# Nanobody variants against a Faecalibacterium SCP2 domain-containing protein

The target is an SCP2 domain-containing protein from Faecalibacterium, or possibly one domain of it. Its site pairs a strand, open to backbone hydrogen bonding, with helices bearing hydrophobic and acidic side chains.

Target sequence: MDAKQFEADIQYLGSFLTECSFDNNIIDAVSQCELTHQLSVSISEQVPIDDPSKKAAYVRLILDGVYSLQDGSEASCKYHMVIHGKFMIDKSVPDEDFETKLWFNGSAAVYGIARSKMEVMSSMVLNHGKIELPMVNMYELLKAQFEKENKS

Starting nanobody: EVQLVESGGGVVQPGGSLRLSCAASGFNIEGHLMYWYRQAAGIERELIARILGAATRYYVDSVKGRFTISRDNSENTMYLQMNSLRAEDTGLYYCAKFIIELTRSTPDPIWGQGTLVTVSS

Modelled complex:
């Protein structure tokens, strides 16, 4: 069996943070914490790449949240993170299809990376523990945003 | 804080044109999934157009070929160009950006205040 038949059309080329901040007021807590987390996704314009048969773009995730103690105090850690993932695809793939793959597959990949980075960085900010971003079905979540669903 | 402000509505005769603007603040509009909705009296809001990235656009059948969604990243503004307006296009027009809130059961979209479009002779 040729392993290439299982590779996704888009290929990951790396990621980097452009914004990351923490405003922490949790000092000595060992209590349970609640997380309120917001996520935004955007897709860049195409960017140059050395391989003339390929095209590339970034998926940008913007994460904002509040990590709060559940002990009746007002102590919290607020965070902001912007992470970019670079992806490439064959030029023959139509641009709309590329953007759809970035929206679903690219975002899922970058969110997984963001979860790991948040755990590392928050462990340096908090006296105890770390901020674990929720594990989500990114495909279903983003599919709902991509489809008409705002029925009020 | 994220805000959307619609403008450009008005009174226009059938067959006329208007361009609506959705000025965004508190975030960079580039590449985001954003929407135009409209609401006629006594009817629920309906999606009319959606924009994602540089290439992806969607329009409901009733406006396809007449309306064009676009954005200008340098002005941080999304537009809806409405041509060949009809009486049934009358309504309050909203732009929207969906925010994913992972700790709530129902996400709250970000809406503007709306801009009124009246098509009458």
């Amino acid at each position: 069996m040729d392993a290439k038949q299982f590779e996704a059309d888009i290929q990951y080329l790396g990621s980097f943070l452009t914004e990351c901040s923490f405003d922490n007021n949790i000092i000595d807590a060992v209590s349970q914490c609640e997380l309120t987390h917001q996520l935004s996704v955007s897709i860049s314009e195409q960017v140059p790449i050395d391989d003339p048969s390929k095209k590339a773009a970034y998926v940008r995730l913007i994460l904002d949240g509040v990590y709060s103690l559940q002990d009746g105090s007002e102590a919290s850690c607020k965070y902001h993170m912007v992470i970019h993932g670079k992806f490439m695809i064959d030029k023959s793939v139509p641009d709309e299809d590329f953007e759809t793959k970035l929206w679903f597959n690219g975002s899922a990949a970058v969110y997984g990376i963001a979860r790991s980075k948040m755990e590392v960085m928050s462990s340096m900010v908090l006296n105890h523990g770390k901020i674990e971003l929720p594990m989500v079905n990114m495909y279903e979540l983003l599919k709902a945003q991509f489809e008409k669903e705002n029925k009020s | 804080e994220v805000q959307l402000v619609e403008s450009g509505g008005g009174v226009v005769q059938p067959g006329g044109s208007l361009r609506l603007s959705c000025a965004a603040s508190g975030f960079n509009i580039e590449g985001h999934l954003m929407y135009w909705y409209r609401q006629a009296a006594g009817i629920e809001r309906e999606l009319i157009a959606r924009i994602l990235g540089a290439a992806t656009r969607y329009y409901v059948d009733s406006v396809k070929g007449r309306f064009t969604i676009s954005r200008d990243n340098s002005e941080n503004t999304m537009y809806l160009q409405m041509n060949s307006l009809r009486a049934e296009d009358t309504g309050l027009y909203y732009c929207a950006k969906f925010i994913i809130e992972l700790t709530r059961s129902t996400p709250d979209p970000i809406w503007g205040q709306g801009t009124l479009v009246t098509v009458s002779s």

All structures and outcomes here are computed predictions, not measurements. Numbering is sequential along each chain and follows no antibody scheme.

## R50S/I100T

Binder Arg50 in CDR2 rests on target Phe146, while Ile100 in CDR3 pairs backbones with target Leu39 and touches Leu141. The binder with R50S/I100T is predicted to badly underperform the starting design. It has no reliable docking position, perhaps because both shorter, polar side chains give up hydrophobic contact.

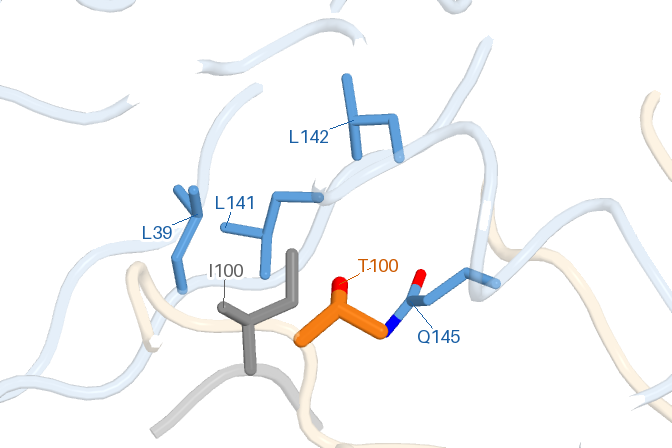
I100T overlaid on the earlier pose, with the old side chain gray, the new orange, and target Leu39, Leu141 and Leu142 blue. The close-ups each come from a single predicted structure, whose polar contacts are dashed; the text follows the consensus of the predictions, so the two can differ.

## A54D/I99L

The backbone of binder Ala54 in CDR2 hydrogen-bonds to target Glu99, and Ile99 in CDR3 touches target Gln38. Modelling judges this mutant strongly detrimental and cannot place it confidently. An aspartate near target Glu99 may be repelled, though neither edit is isolated.

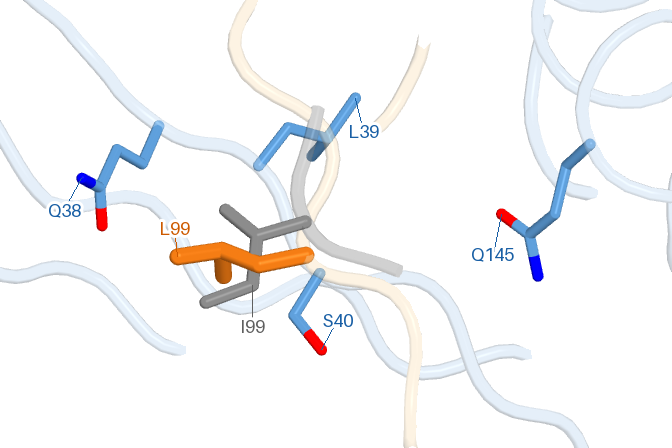
I99L beside target Gln38, Leu39 and Ser40.

## G31Y/R50H

Binder Gly31 in CDR1 pairs backbones with target Ile43, and Arg50 meets target Phe146. The predicted outcome is a large loss of affinity. No dependable pose emerges; tyrosine may crowd the strand, or histidine may lack arginine's reach.

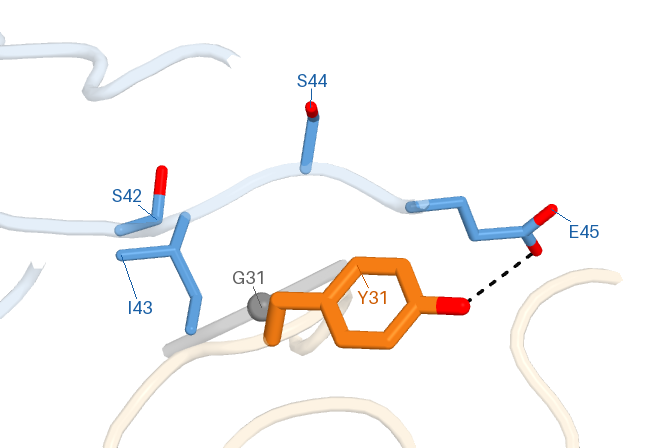
G31Y beside target Ser42, Ile43 and Ser44.

## H32F/I99N

Binder His32 in CDR1 lies against target Ser42, and Ile99 against target Gln38. This mutant is predicted to roughly match the starting design, which is kept. Phe32 spreads over target Ser40, Val41, Ser42, Arg60 and Ile62, while Asn99 hydrogen-bonds to target Ser40. Either both positions are tolerant or the edits offset each other.

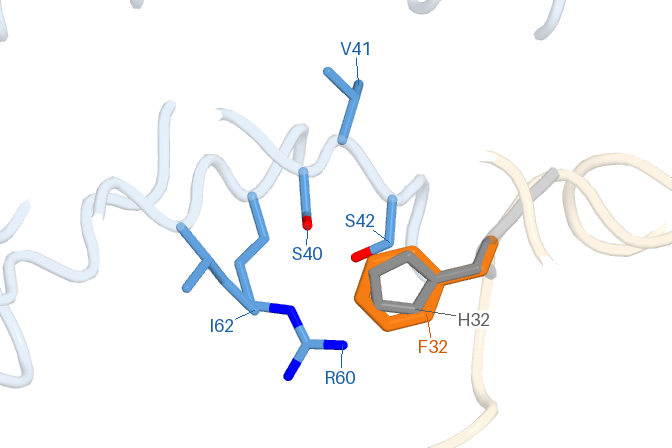
H32F among target Ser40, Val41, Ser42, Arg60 and Ile62.

## Y35R/I99P

Binder Tyr35 in CDR1 has no consistent target contact, while Ile99 touches target Gln38. The computed verdict is strongly detrimental, with no trustworthy pose. Proline could distort the backbone pairing beside it, and arginine could unsettle the nanobody's own packing.

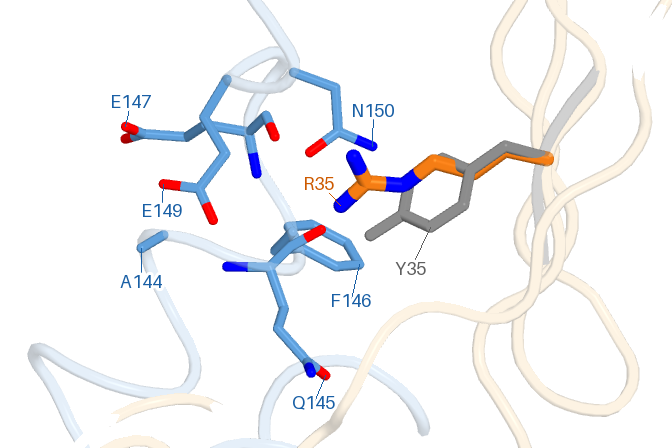
Y35R overlaid on the earlier pose, near target Gln145, Phe146 and Glu149.

## R50K/L52Y

In CDR2, Arg50 contacts target Phe146, and Leu52 contacts target Ile43 and Trp103. The prediction is a loss of affinity. Both replacements keep those partners, with Lys50 hydrogen-bonding to the target's Phe146 backbone and Tyr52 to target Thr100. The contacts do not explain the decline.

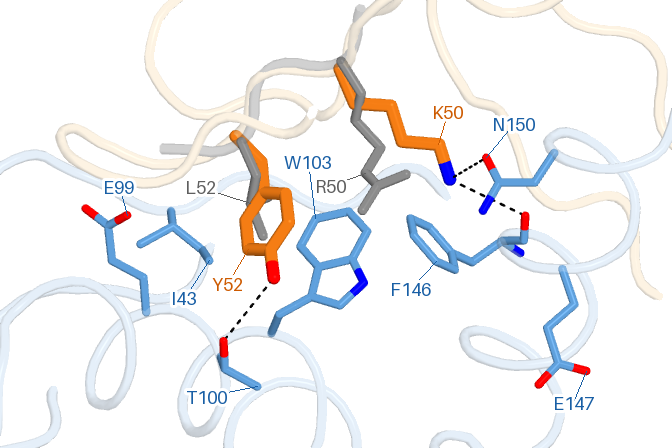
L52Y and R50K near target Ile43, Thr100, Trp103 and Phe146.

## G31I/Y35N

Binder Gly31 bonds to the backbone of target Ile43, whereas Tyr35 has no regular partner. The mutant is predicted to fall far short of the starting design. Ile31 instead meets target Ser42, Arg60 and Ile62, and Asn35 hydrogen-bonds to target Glu149. Binder His32, Leu52 and Lys97 lose their strand contacts, suggesting a shift into a poorer fit.

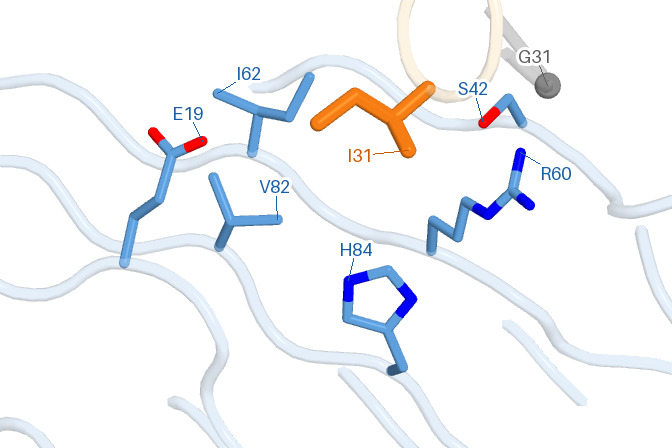
G31I, with the old binder overlaid on the new pose, near target Ser42, Arg60 and Ile62.

## E30S/H32Y/A55S

Binder Glu30 grazes the target around Glu45 and Arg60, His32 touches target Ser42, and Ala55 meets target Asp95 and Glu99. Modelling rates this combination highly detrimental. Without a credible pose, the cause cannot be assigned to either CDR1 or CDR2.

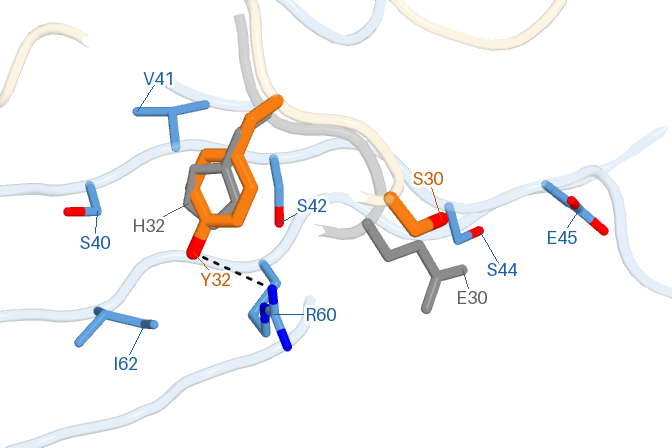
H32Y and E30S near target Ser42, Glu45 and Arg60.

## G53H/Y58H

In CDR2, Gly53 only brushes target Ile43 and Glu99, and Tyr58 makes no lasting contact. The predicted outcome is a large gain of affinity, making this the best design so far.

His53 hydrogen-bonds to target Glu45 and the Ile43 backbone, and lies against target Ser44 and Glu99. Binder Tyr35 and Tyr37 gain hydrogen bonds, while Ala54 and Ala55 lose theirs to target Glu99. Histidine plausibly suits this acidic patch, but His58, though without steady contact, may help indirectly.

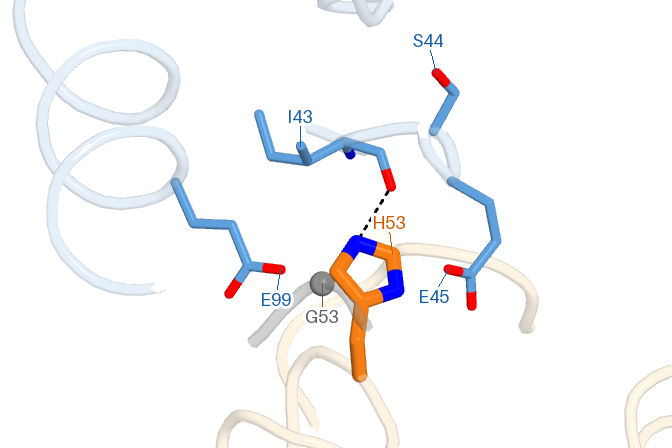
G53H beside target Ile43, Ser44, Glu45 and Glu99.

## H53G/E101D/P109L

Binder His53 bonds to target Ile43 and Glu45; in CDR3, Glu101 bonds to target Gln38 and Pro109 has no stable contact. This mutant is predicted to outbind the best design so far and replaces it, carrying His58 forward.

All three new residues make only glancing contact. However, binder Ala54 and Ala55 regain their backbone bonds to target Glu99, and framework Asn73 bonds to target Glu45. His53 is evidently dispensable here. The CDR3 edits may improve the loop's shape, but no single edit can be credited.

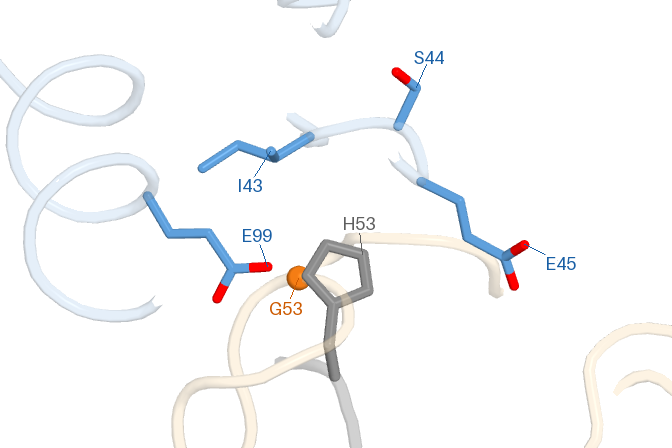
H53G beside target Ile43, Ser44, Glu45 and Glu99.

## T56S/F98D/I99L

Binder Thr56 hydrogen-bonds to target Glu99, Phe98 sits against target Trp103, Leu142 and Gln145, and Ile99 skims the strand. The computed verdict is strongly detrimental, and the placement is uncertain. Putting a charge against a largely hydrophobic patch is a likely cause, although I99L also appeared in an earlier poor mutant.

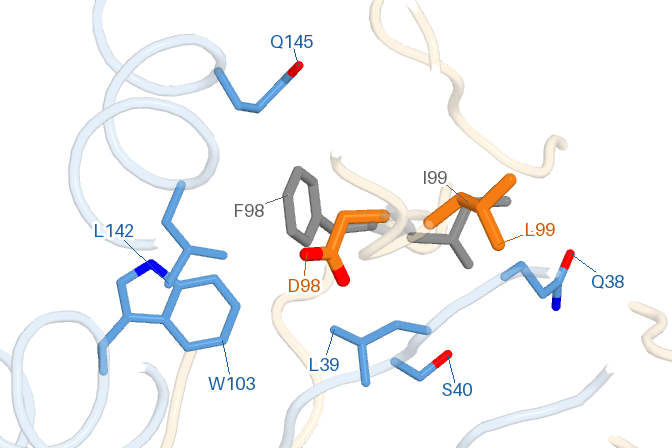
F98D and I99L overlaid on the earlier pose, near target Gln38, Trp103 and Leu142.

## E30G/H32F

Binder Glu30 now forms a salt bridge with target Arg60 and bonds to the backbone of target Glu45, close to its like charge. His32 contacts target Val41 and Ser42. Essentially no change in affinity is predicted, and the edits are not kept. Gly30 makes little contact, while Phe32 covers target Ser40, Val41, Ser42 and Ile62. Broader packing and relieved repulsion may balance the lost polar bonds.

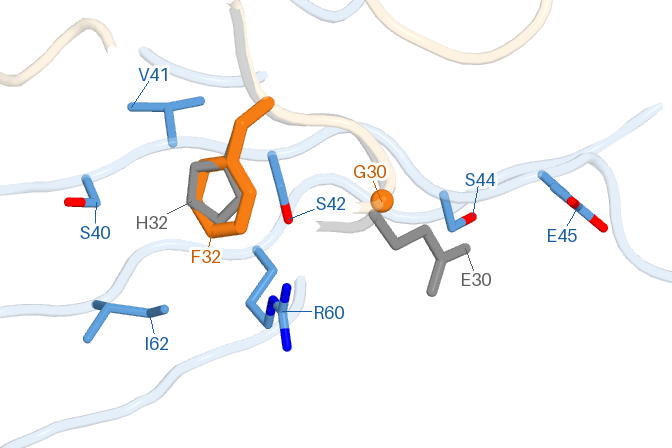
H32F and E30G near target Ser42, Glu45, Arg60 and Ile62.

## L33I/R50P/G53A

Binder Leu33 touches target Trp103 and Phe146, Arg50 meets target Phe146 and forms a salt bridge with Glu149, and Gly53 grazes target Ile43 and Glu99. The mutant is predicted to underperform the best design so far. Ile33 and Ala53 keep similar contacts, but Pro50 loses Phe146 and the salt bridge. Binder Leu52 also leaves target Ile43 and Trp103, suggesting that CDR2 is displaced.

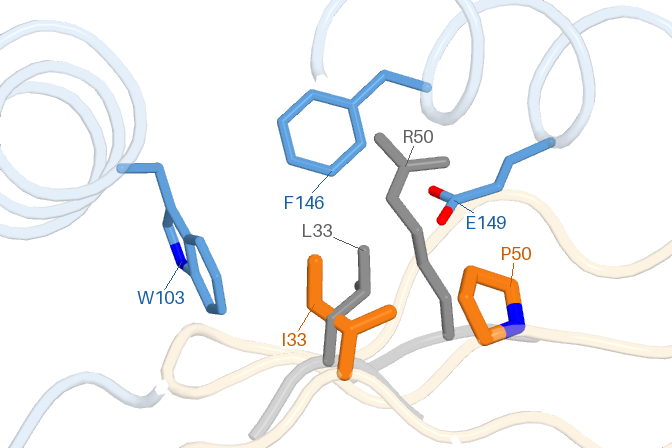
L33I and R50P near target Trp103, Phe146 and Glu149.

## F98Q/I100T

Binder Phe98 rests on target Trp103, Leu142 and Gln145, and Ile100 nestles among target Leu39, Met138, Leu141 and Leu142. Modelling finds the pair severely detrimental and yields no convincing pose. Polar side chains probably cover this hydrophobic surface poorly.

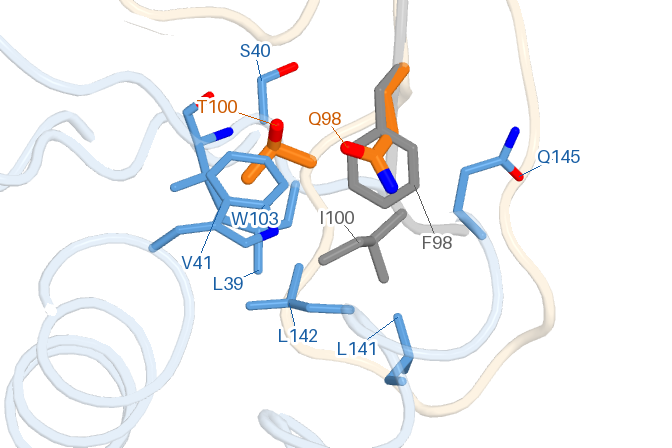
I100T and F98Q overlaid on the earlier pose, near target Leu39, Trp103, Leu141 and Leu142.

## E30M/I100T/T103I

Binder Glu30 pairs with target Arg60, Ile100 fills the hydrophobic patch beside target Leu39, and Thr103 hydrogen-bonds to the backbone of target His37. The predicted outcome is a large loss of affinity. Met30 loses the salt bridge, and Ile103 touches target Leu35, Thr36 and His37 without hydrogen bonds. Thr100 keeps its backbone bond but packs only against target Leu141. Underfilling this patch would fit every mutant containing I100T, though none isolates it.

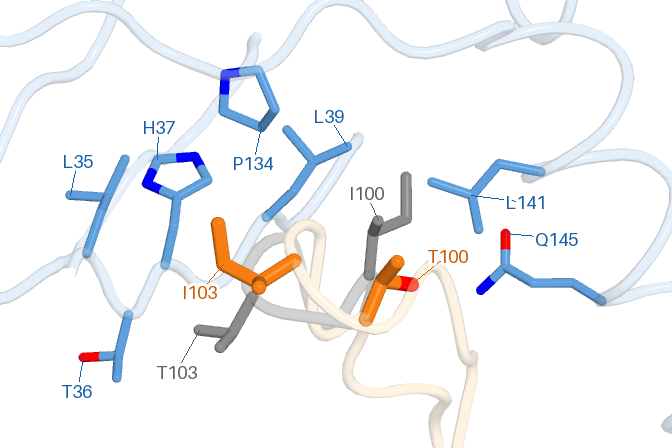
I100T and T103I near target Thr36, His37, Leu39 and Leu141.

## Y58H/E101D/P109L

The best design overall differs from the start by Y58H/E101D/P109L. It is predicted to bind far better, with a confidently modelled interface.

Final sequence: EVQLVESGGGVVQPGGSLRLSCAASGFNIEGHLMYWYRQAAGIERELIARILGAATRHYVDSVKGRFTISRDNSENTMYLQMNSLRAEDTGLYYCAKFIIDLTRSTPDLIWGQGTLVTVSS

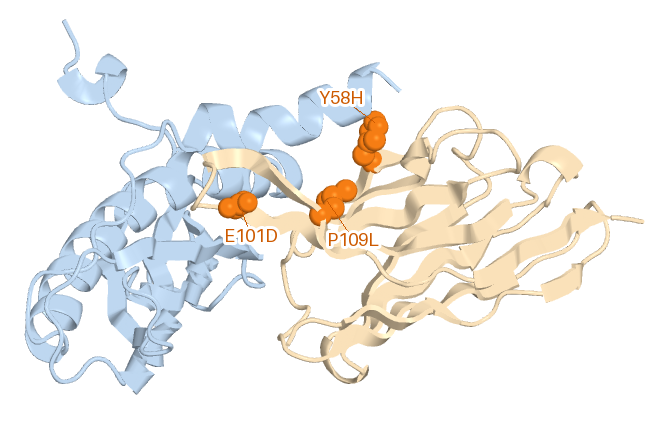
The final complex, with the target pale blue, the binder pale orange and side chains that differ from the start as orange spheres.

The predictions favor a binder that pairs backbones with the target strand through Gly31, Ile100, Leu102 and Thr103, and covers the adjoining hydrophobic surface with nonpolar Leu33, Leu52, Phe98 and Ile100. They also favor a long, positive Arg50 reaching target Phe146 and Glu149, and small, uncharged residues at binder positions 54 to 56 beside target Glu99. Binder His58, Asp101 and Leu109 are favored as a set despite little direct contact, and position 32 can accommodate phenylalanine.

Because the edits come in groups, the warnings are inferences. The predictions disfavor bulk at binder position 31, replacing Arg50, an added acid near target Glu99, and polar or charged side chains at binder positions 98 and 100.